Shaping a nanobody against a NifX family protein

The starting design is a nanobody that sets all three CDR loops against a helix and adjoining loop of its target, a predicted Fe-Mo cluster-binding protein of the NifX family from Sharpea. All structures and binding outcomes here are computed, not measured.

Target sequence: MKIAVPFENENVYSDFGSAKQFKVYNIEDQSIKSTQILDTKGIKFGALAVLLNEHDVKLVLLDEVSKGSASALKTNGIQYEEHVTGNCDSCVKEYLSREE

Starting nanobody: QVQLQESGGGLVQAGGSLRLSCAASGSIFSIFSMGWYRQAPGKEREQVAGILIDGFTSYADSVKGRFTISRDNDTVYLQMNSLKPEDTAVYYCAASVILNLETGLRKTYWGQGTQVTVSS

Modelled complex:
Amino acid sequence: MKIAVPFENENVYSDFGSAKQFKVYNIEDQSIKSTQILDTKGIKFGALAVLLNEHDVKLVLLDEVSKGSASALKTNGIQYEEHVTGNCDSCVKEYLSREE
Amino acid sequence: QVQLQESGGGLVQAGGSLRLSCAASGSIFSIFSMGWYRQAPGKEREQVAGILIDGFTSYADSVKGRFTISRDNDTVYLQMNSLKPEDTAVYYCAASVILNLETGLRKTYWGQGTQVTVSS
């Protein structure tokens, strides 16, 4: 599965809808297999959910998201967790360490 | 309002190659994605290849390694190599634009289609 995080300088960028980059994590067997930086190319707001869906992202770890953008994520079958802050890699590793 | 002009289809022997092209015009907005779909008689239309505004490409399993999509601005190409009779279909160019950034609402425009026939 793929997890995305709004990304700026190794940290979670605070506003999902205006993020210029996402760090995308390819997860296999509960571990990070690879990462890539996704440039949003001027896509913003709810349209980011469309871009992330085309990249097969299933989960976003984010800090803040507008109601419109959150709705667009749900419409595109993307789950999200709010109020995630700090180093992106650490946030993803912490998420993976939580047992269902 | 977005118009798609396809070219490059035709008749080719198995193992041969064709190059399709499609130029989009009339869009006020950047084109979010472009791609190729195909439909054989009696079958549903299927995606063959796609390319996003950020250059990300995707392919149907049946064409991986044989077909290559590329994009130059608002023109998309499909290089089709090692063609097989089962590749025979009408190929449609498609382009999608984002109409509303807040919601991600998009609209897809279609070309008229170009016939590709692969003889054995």
């Amino acid at each position: 599965m793929k997890i995305a995080v709004p990304f700026e300088n190794e940290n979670v960028y605070s506003d999902f809808g205006s993020a210029k980059q996402f760090k995308v994590y390819n997860i296999e067997d509960q571990s990070i297999k690879s990462t890539q930086i996704l440039d949003t190319k001027g896509i913003k707001f709810g349209a980011l959910a469309v871009l992330l869906n085309e990249h097969d992202v299933k989960l976003v770890l984010l800090d803040e998201v507008s109601k419109g953008s959150a709705s667009a994520l749900k419409t595109n079958g993307i789950q999200y967790e709010e109020h995630v802050t700090g180093n992106c890699d650490s946030c993803v590793k912490e998420y993976l360490s939580r047992e269902e | 309002q977005v118009q798609l002009q396809e070219s490059g289809g035709g008749l080719v022997q198995a193992g041969g190659s064709l190059r399709l092209s499609c130029a989009a015009s009339g869009s006020i907005f950047s084109i979010f994605s472009m791609g190729w779909y195909r439909q054989a008689p009696g079958k549903e239309r299927e995606q063959v290849a796609g390319i996003l505004i950020d250059g990300f490409t995707s392919y149907a399993d049946s064409v991986k390694g044989r077909f290559t999509i590329s994009r130059d601005n608002d023109t998309v190409y499909l290089q089709m190599n090692s063609l097989k009779p089962e590749d025979t279909a009408v190929y449609y160019c498609a382009a999608s634009v984002i109409l509303n950034l807040e919601t991600g609402l998009r609209k897809t425009y279609w070309g008229q289609g170009t016939q590709v026939t692969v003889s054995s």

Numbering is sequential along each chain, with no antibody scheme. In CDR1, Phe32 rests on target Ile43, Val50, Leu51 and Glu54. In CDR2, Leu52 meets target Glu54, Ile53 meets target Lys41, and Asp54 and Phe56 engage target His55. In CDR3, Leu101 and Glu102 hydrogen-bond backbone to backbone with the helix, while Arg106 forms a salt bridge with target Glu54. Residues belong to the binder unless marked as the target's.

1. Problem: What happens with Asp54 to Leu, Phe56 to Leu and Ile98 to Ala? Solution: The mutant ranks far lower than the start. No reliable pose emerges, so its contacts are unknown, but a leucine side chain cannot reproduce Asp54's hydrogen bond to target His55.

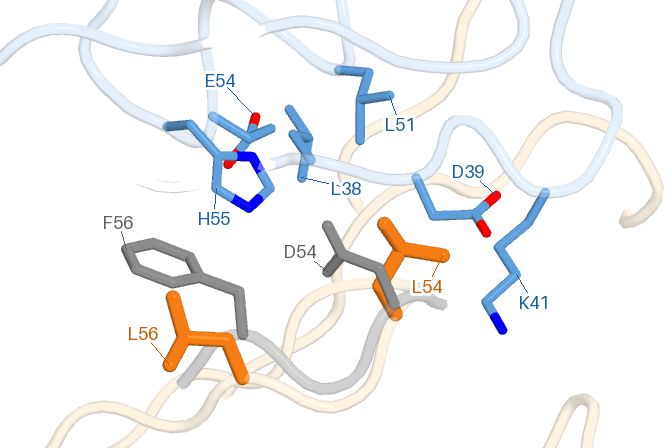
Asp54 to Leu and Phe56 to Leu, with old side chains gray, new ones orange, and target residues including Lys41 and His55 blue. Here and below, any dashes link polar atoms that lie close in one sampled model; the description keeps to bonds found in a majority of the models.

2. Problem: How do Phe32 to Tyr, Ile98 to Leu and Leu101 to Met fare? Solution: Predicted affinity rises, making this the running best. Met101 keeps the backbone bonds and reaches target Ile43, while Leu98 turns a glancing contact into packing against target Ile43, Ala47 and Val50. This hydrophobic coverage may outweigh Tyr32's loss of target Ile43 and Leu51 and the broken Arg106 salt bridge.

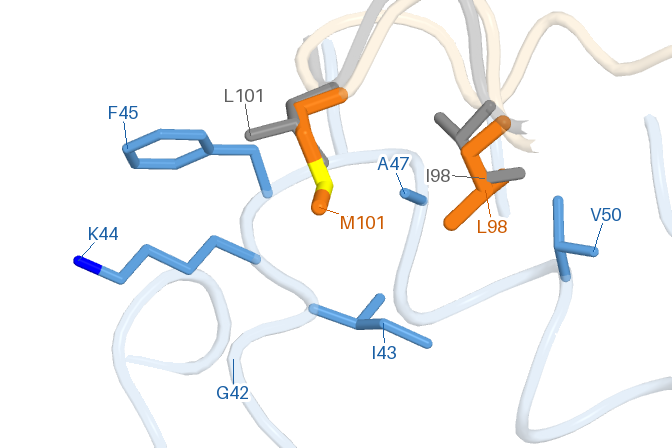
Leu101 to Met and Ile98 to Leu beside target Ile43, Ala47 and Val50.

3. Problem: What follows from Ser30 to Thr, Tyr32 to Ile, Ser58 to Lys and Leu98 to Ile? Solution: The mutant ranks higher and becomes the running best. Ile32 exchanges target Glu54 for Ile43 and Leu51, likely better partners for a nonpolar side chain. Where serine had no stable contact, Lys58 bonds to both the backbone and carboxylate of target Glu54. Thr30 grazes target Ile43, Ile98 lets it go, and Arg106 regains its salt bridge.

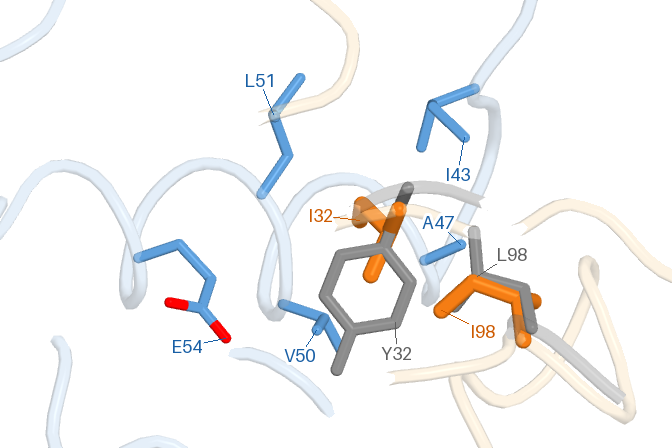
Tyr32 to Ile and Leu98 to Ile near target Ile43, Val50 and Leu51.

4. Problem: What about Thr30 to Ser, Asp54 to Ser and Arg106 to Lys? Solution: Predicted binding is weaker. Ser54 still hydrogen-bonds to target His55, and Lys106 still pairs with target Glu54. The cost may lie in Lys106 leaving target Val50 and Lys58 losing its salt bridge.

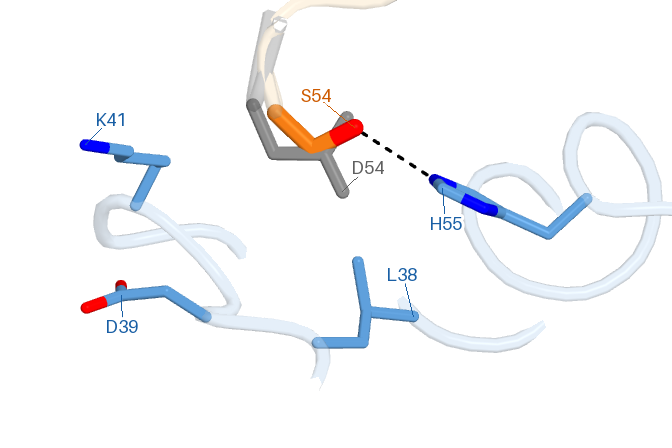
Asp54 to Ser beside target Lys41 and His55.

5. Problem: Do Ile32 to Phe and Met101 to Leu help or hurt? Solution: The modelled interface deteriorates. Phe32 keeps isoleucine's partners and adds target Glu54, but Leu101 loses target Ile43. Packing also lapses between Ile98 and target Ala47 and Val50, and between Leu52 and target His55, suggesting a looser fit.

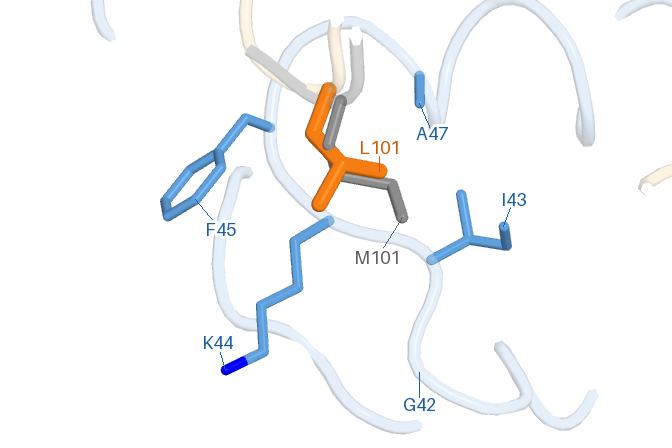
Met101 to Leu near target Ile43, Lys44 and Ala47.

6. Problem: Where do Leu52 to Ala, Ile53 to Arg, Phe56 to Tyr and Met101 to Leu lead? Solution: Predicted affinity falls sharply. Arg53 hydrogen-bonds to the backbone of target Lys41, and Tyr56 to target Lys2. These gains apparently cannot compensate as Ala52 surrenders packing on target Glu54 and His55, Leu101 leaves target Ile43, and the Lys58 salt bridge breaks.

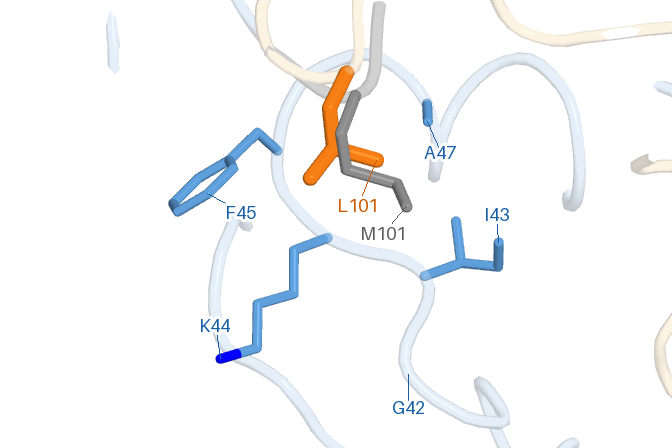
Met101 to Leu alongside target Gly42 through Phe45.

7. Problem: What do Leu52 to Ala, Phe56 to Tyr, Ile98 to Gly and Met101 to Leu do? Solution: They are predicted to diminish binding. Tyr56 again reaches target Lys2, but the small Ala52 and Gly98 only brush the helix. Leu101 has no lasting contact, even through its backbone, and Glu102 leaves target Phe45, so CDR3 seems less firmly seated.

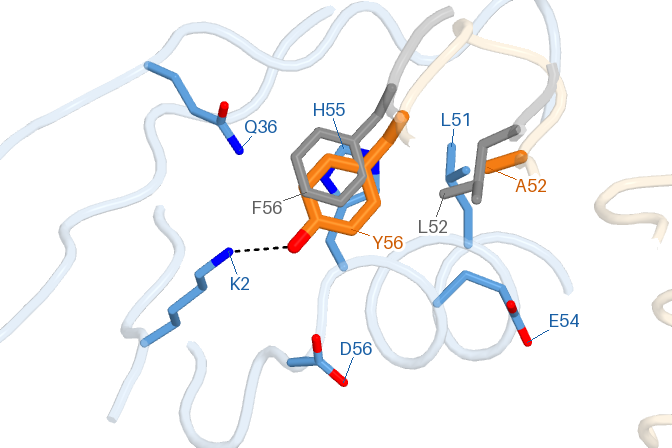
Phe56 to Tyr and Leu52 to Ala near target Lys2, Glu54 and His55.

8. Problem: How does a mutant with Thr30 to Pro, Ile53 to Val, Ile98 to Val and Gly104 to Ala rank? Solution: It ranks much lower. Pro30 grazes target Ile43 as threonine does, but the shorter Val53 and Val98 lose target Ile43 and Val50 respectively. Ala104 presses on target Gly46, perhaps explaining why Glu102's backbone bond to that residue disappears.

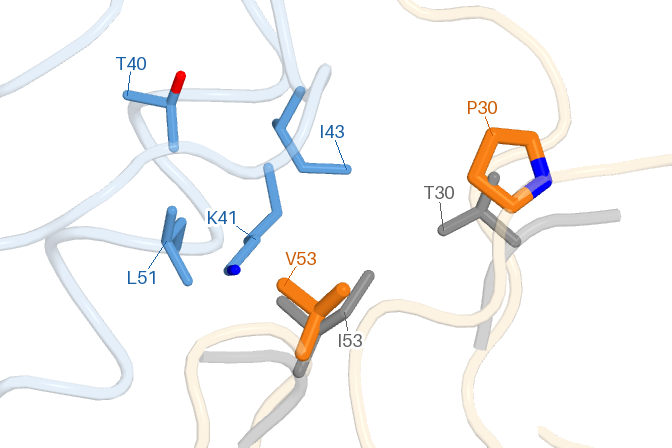
Ile53 to Val and Thr30 to Pro beside target Lys41 and Ile43.

9. Problem: What comes of Ile53 to Asp and Glu102 to Trp? Solution: Predicted binding is far weaker, despite new hydrogen bonds from Ser33 and Arg106. Trp102 keeps glutamate's contacts with target Phe45 and Gly46. Asp53 loses target Lys41 and Ile43, suggesting that nonpolar packing suits this spot better than a charge opposite to the lysine's.

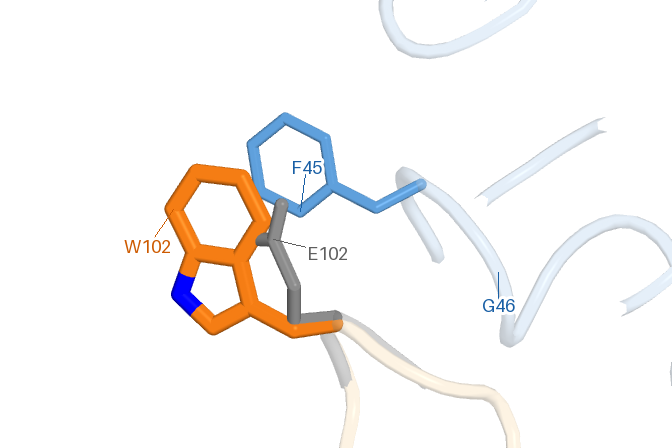
Glu102 to Trp beside target Phe45 and Gly46.

10. Problem: What is the effect of Leu52 to Val and Arg106 to Thr? Solution: The modelled interface improves, and both substitutions enter the running best. Val52 keeps target Glu54 but releases target His55, while Thr106 keeps target Val50 without arginine's salt bridge. Ser33 gains a hydrogen bond to target Glu54, possibly helped by the smaller side chains around that glutamate.

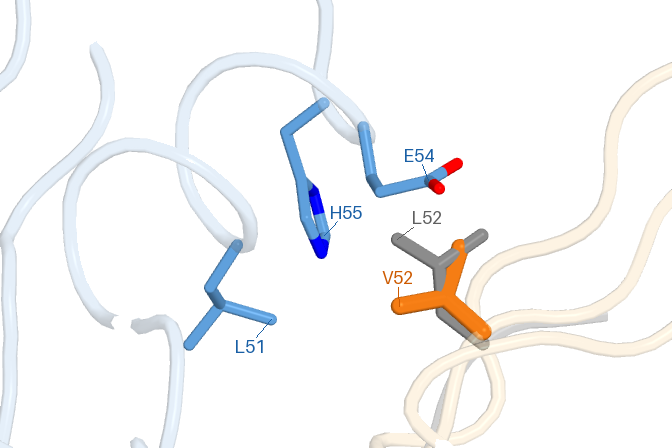
Leu52 to Val near target Leu51, Glu54 and His55.

11. Problem: How do Phe56 to Trp, Ile98 to Asp and Thr106 to Glu perform? Solution: Predicted affinity falls steeply. Trp56 and Glu106 retain the old contacts, but Asp98 loses target Val50, Met101 loses target Ile43, and Glu102 loses target Phe45. Carboxylates are costly to strip of water and probably suit this nonpolar patch poorly.

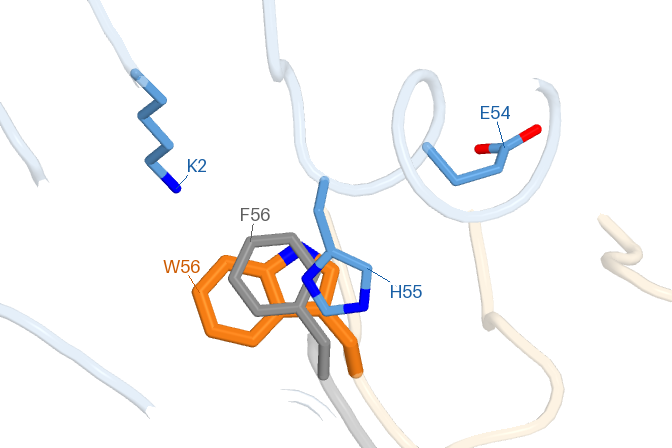
Phe56 to Trp near target Lys2, Glu54 and His55.

12. Problem: What results from Ser33 to Gly and Asp54 to Phe? Solution: The pair is predicted to diminish binding greatly. The hydrogen bonds these positions make to target Glu54 and His55 both vanish. Phe54 instead leans on target Lys41 and Leu51, perhaps displacing Ile53, which loses that lysine.

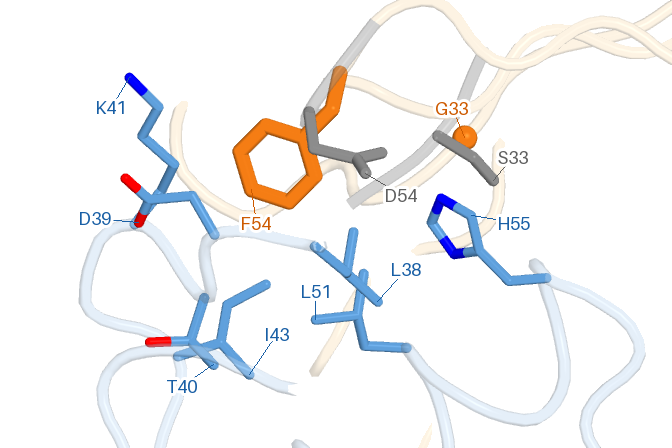
Asp54 to Phe and Ser33 to Gly with target Lys41, Leu51 and His55.

13. Problem: What about Ile32 to Asp, Ser33 to Tyr, Met101 to Ala and Gly104 to Val? Solution: This mutant ranks far lower, with no dependable pose to explain why. Placing a charge where Ile32 meets target Val50 and Leu51 is one plausible cause, and trimming Met101 is another.

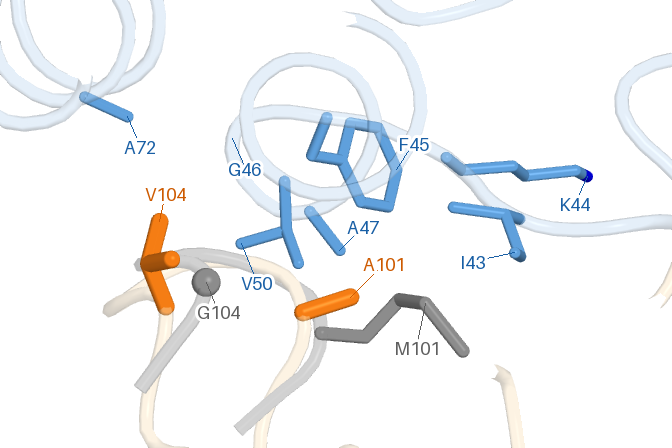
Met101 to Ala and Gly104 to Val with target Ile43, Gly46 and Val50.

14. Problem: Where do Ser33 to Asp, Ile53 to Thr, Phe56 to Val and Glu102 to Tyr take the design? Solution: The modelled interface deteriorates markedly. Asp33 replaces a hydrogen bond to target Glu54 with a nearby negative charge, which probably repels it. Thr53 only skims target Lys41, while Val56 and Tyr102 keep their predecessors' partners.

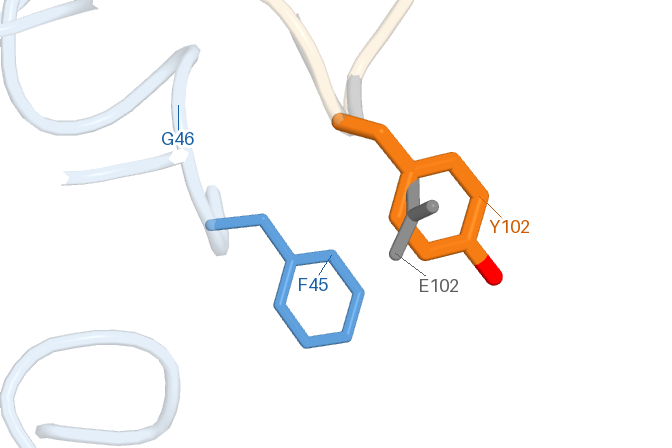
Glu102 to Tyr beside target Phe45 and Gly46.

15. Problem: Do Phe56 to Leu, Ser96 to Val and Gly104 to Leu raise or lower the ranking? Solution: The mutant ranks much lower. Leu56 stays on target His55, and Val96 loses only a faint contact with target Glu54. Leu104 adds packing against target Gly46, Val50, Ala72 and Thr75, yet Ile98 loses target Val50 and Glu102 loses its backbone bond. The bulk may wedge CDR3 away from the helix.

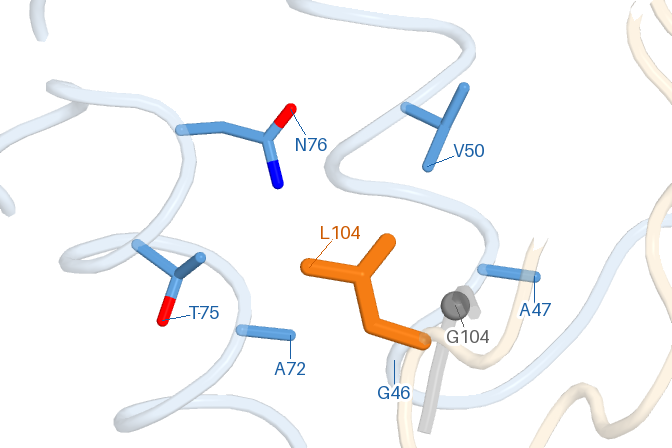
Gly104 to Leu among target Gly46, Val50, Ala72 and Thr75.

16. Problem: What happens with Asp54 to Tyr and Ile98 to Met? Solution: Predicted binding is much weaker. The pose is too uncertain to interpret, though the result echoes the other mutants with a large side chain replacing Asp54, the hydrogen-bond partner of target His55.

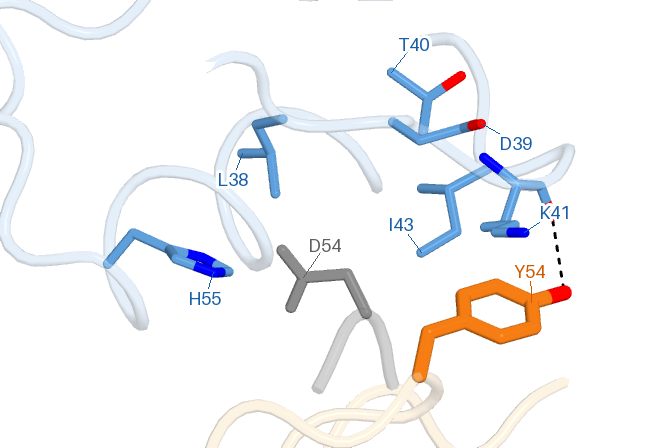
Asp54 to Tyr with target Leu38, Lys41 and His55.

The overall best is mutant 10, which ranks far higher than the start and has a confidently predicted interface. It carries Ser30 to Thr, Phe32 to Ile, Leu52 to Val, Ser58 to Lys, Leu101 to Met and Arg106 to Thr.

Final nanobody: QVQLQESGGGLVQAGGSLRLSCAASGSIFTIISMGWYRQAPGKEREQVAGIVIDGFTKYADSVKGRFTISRDNDTVYLQMNSLKPEDTAVYYCAASVILNMETGLTKTYWGQGTQVTVSS

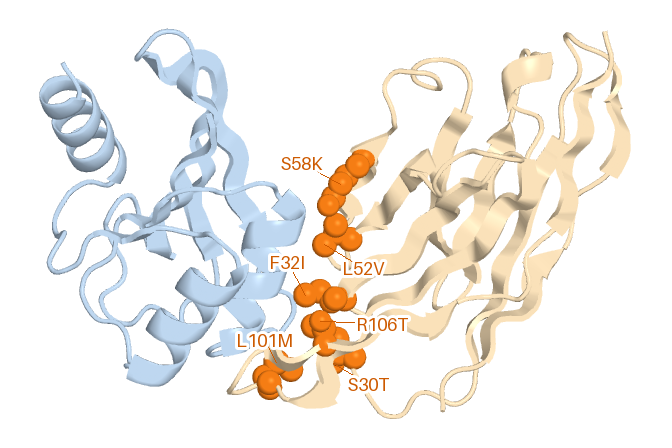
The final complex, with the target pale blue, the binder pale orange, and side chains that differ from the start as orange spheres.

Every mutant combines substitutions, so preferences at single positions are inferences. Over target Ile43, Ala47, Val50 and Leu51, the predictions favor aliphatic side chains: Ile32, Ile or Leu at 98, and Met101, with the compact Thr106 alongside. They also favor preserving the backbone bonds from Met101 and Glu102 to the start of the target helix, with position 104 left as glycine.

Around target Glu54 and His55, the predictions favor polar partners supported by packing. Ser33, Lys58 and Val52 surround the glutamate, Asp54 and Phe56 hold the histidine, and Ile53 lies against nearby target Lys41. They disfavor acidic side chains at 32, 33, 53, 98 and 106, bulk at 54 and 104, and very small residues at 52 and 98. Extra contacts alone do not ensure stronger predicted binding, especially when they disturb this core.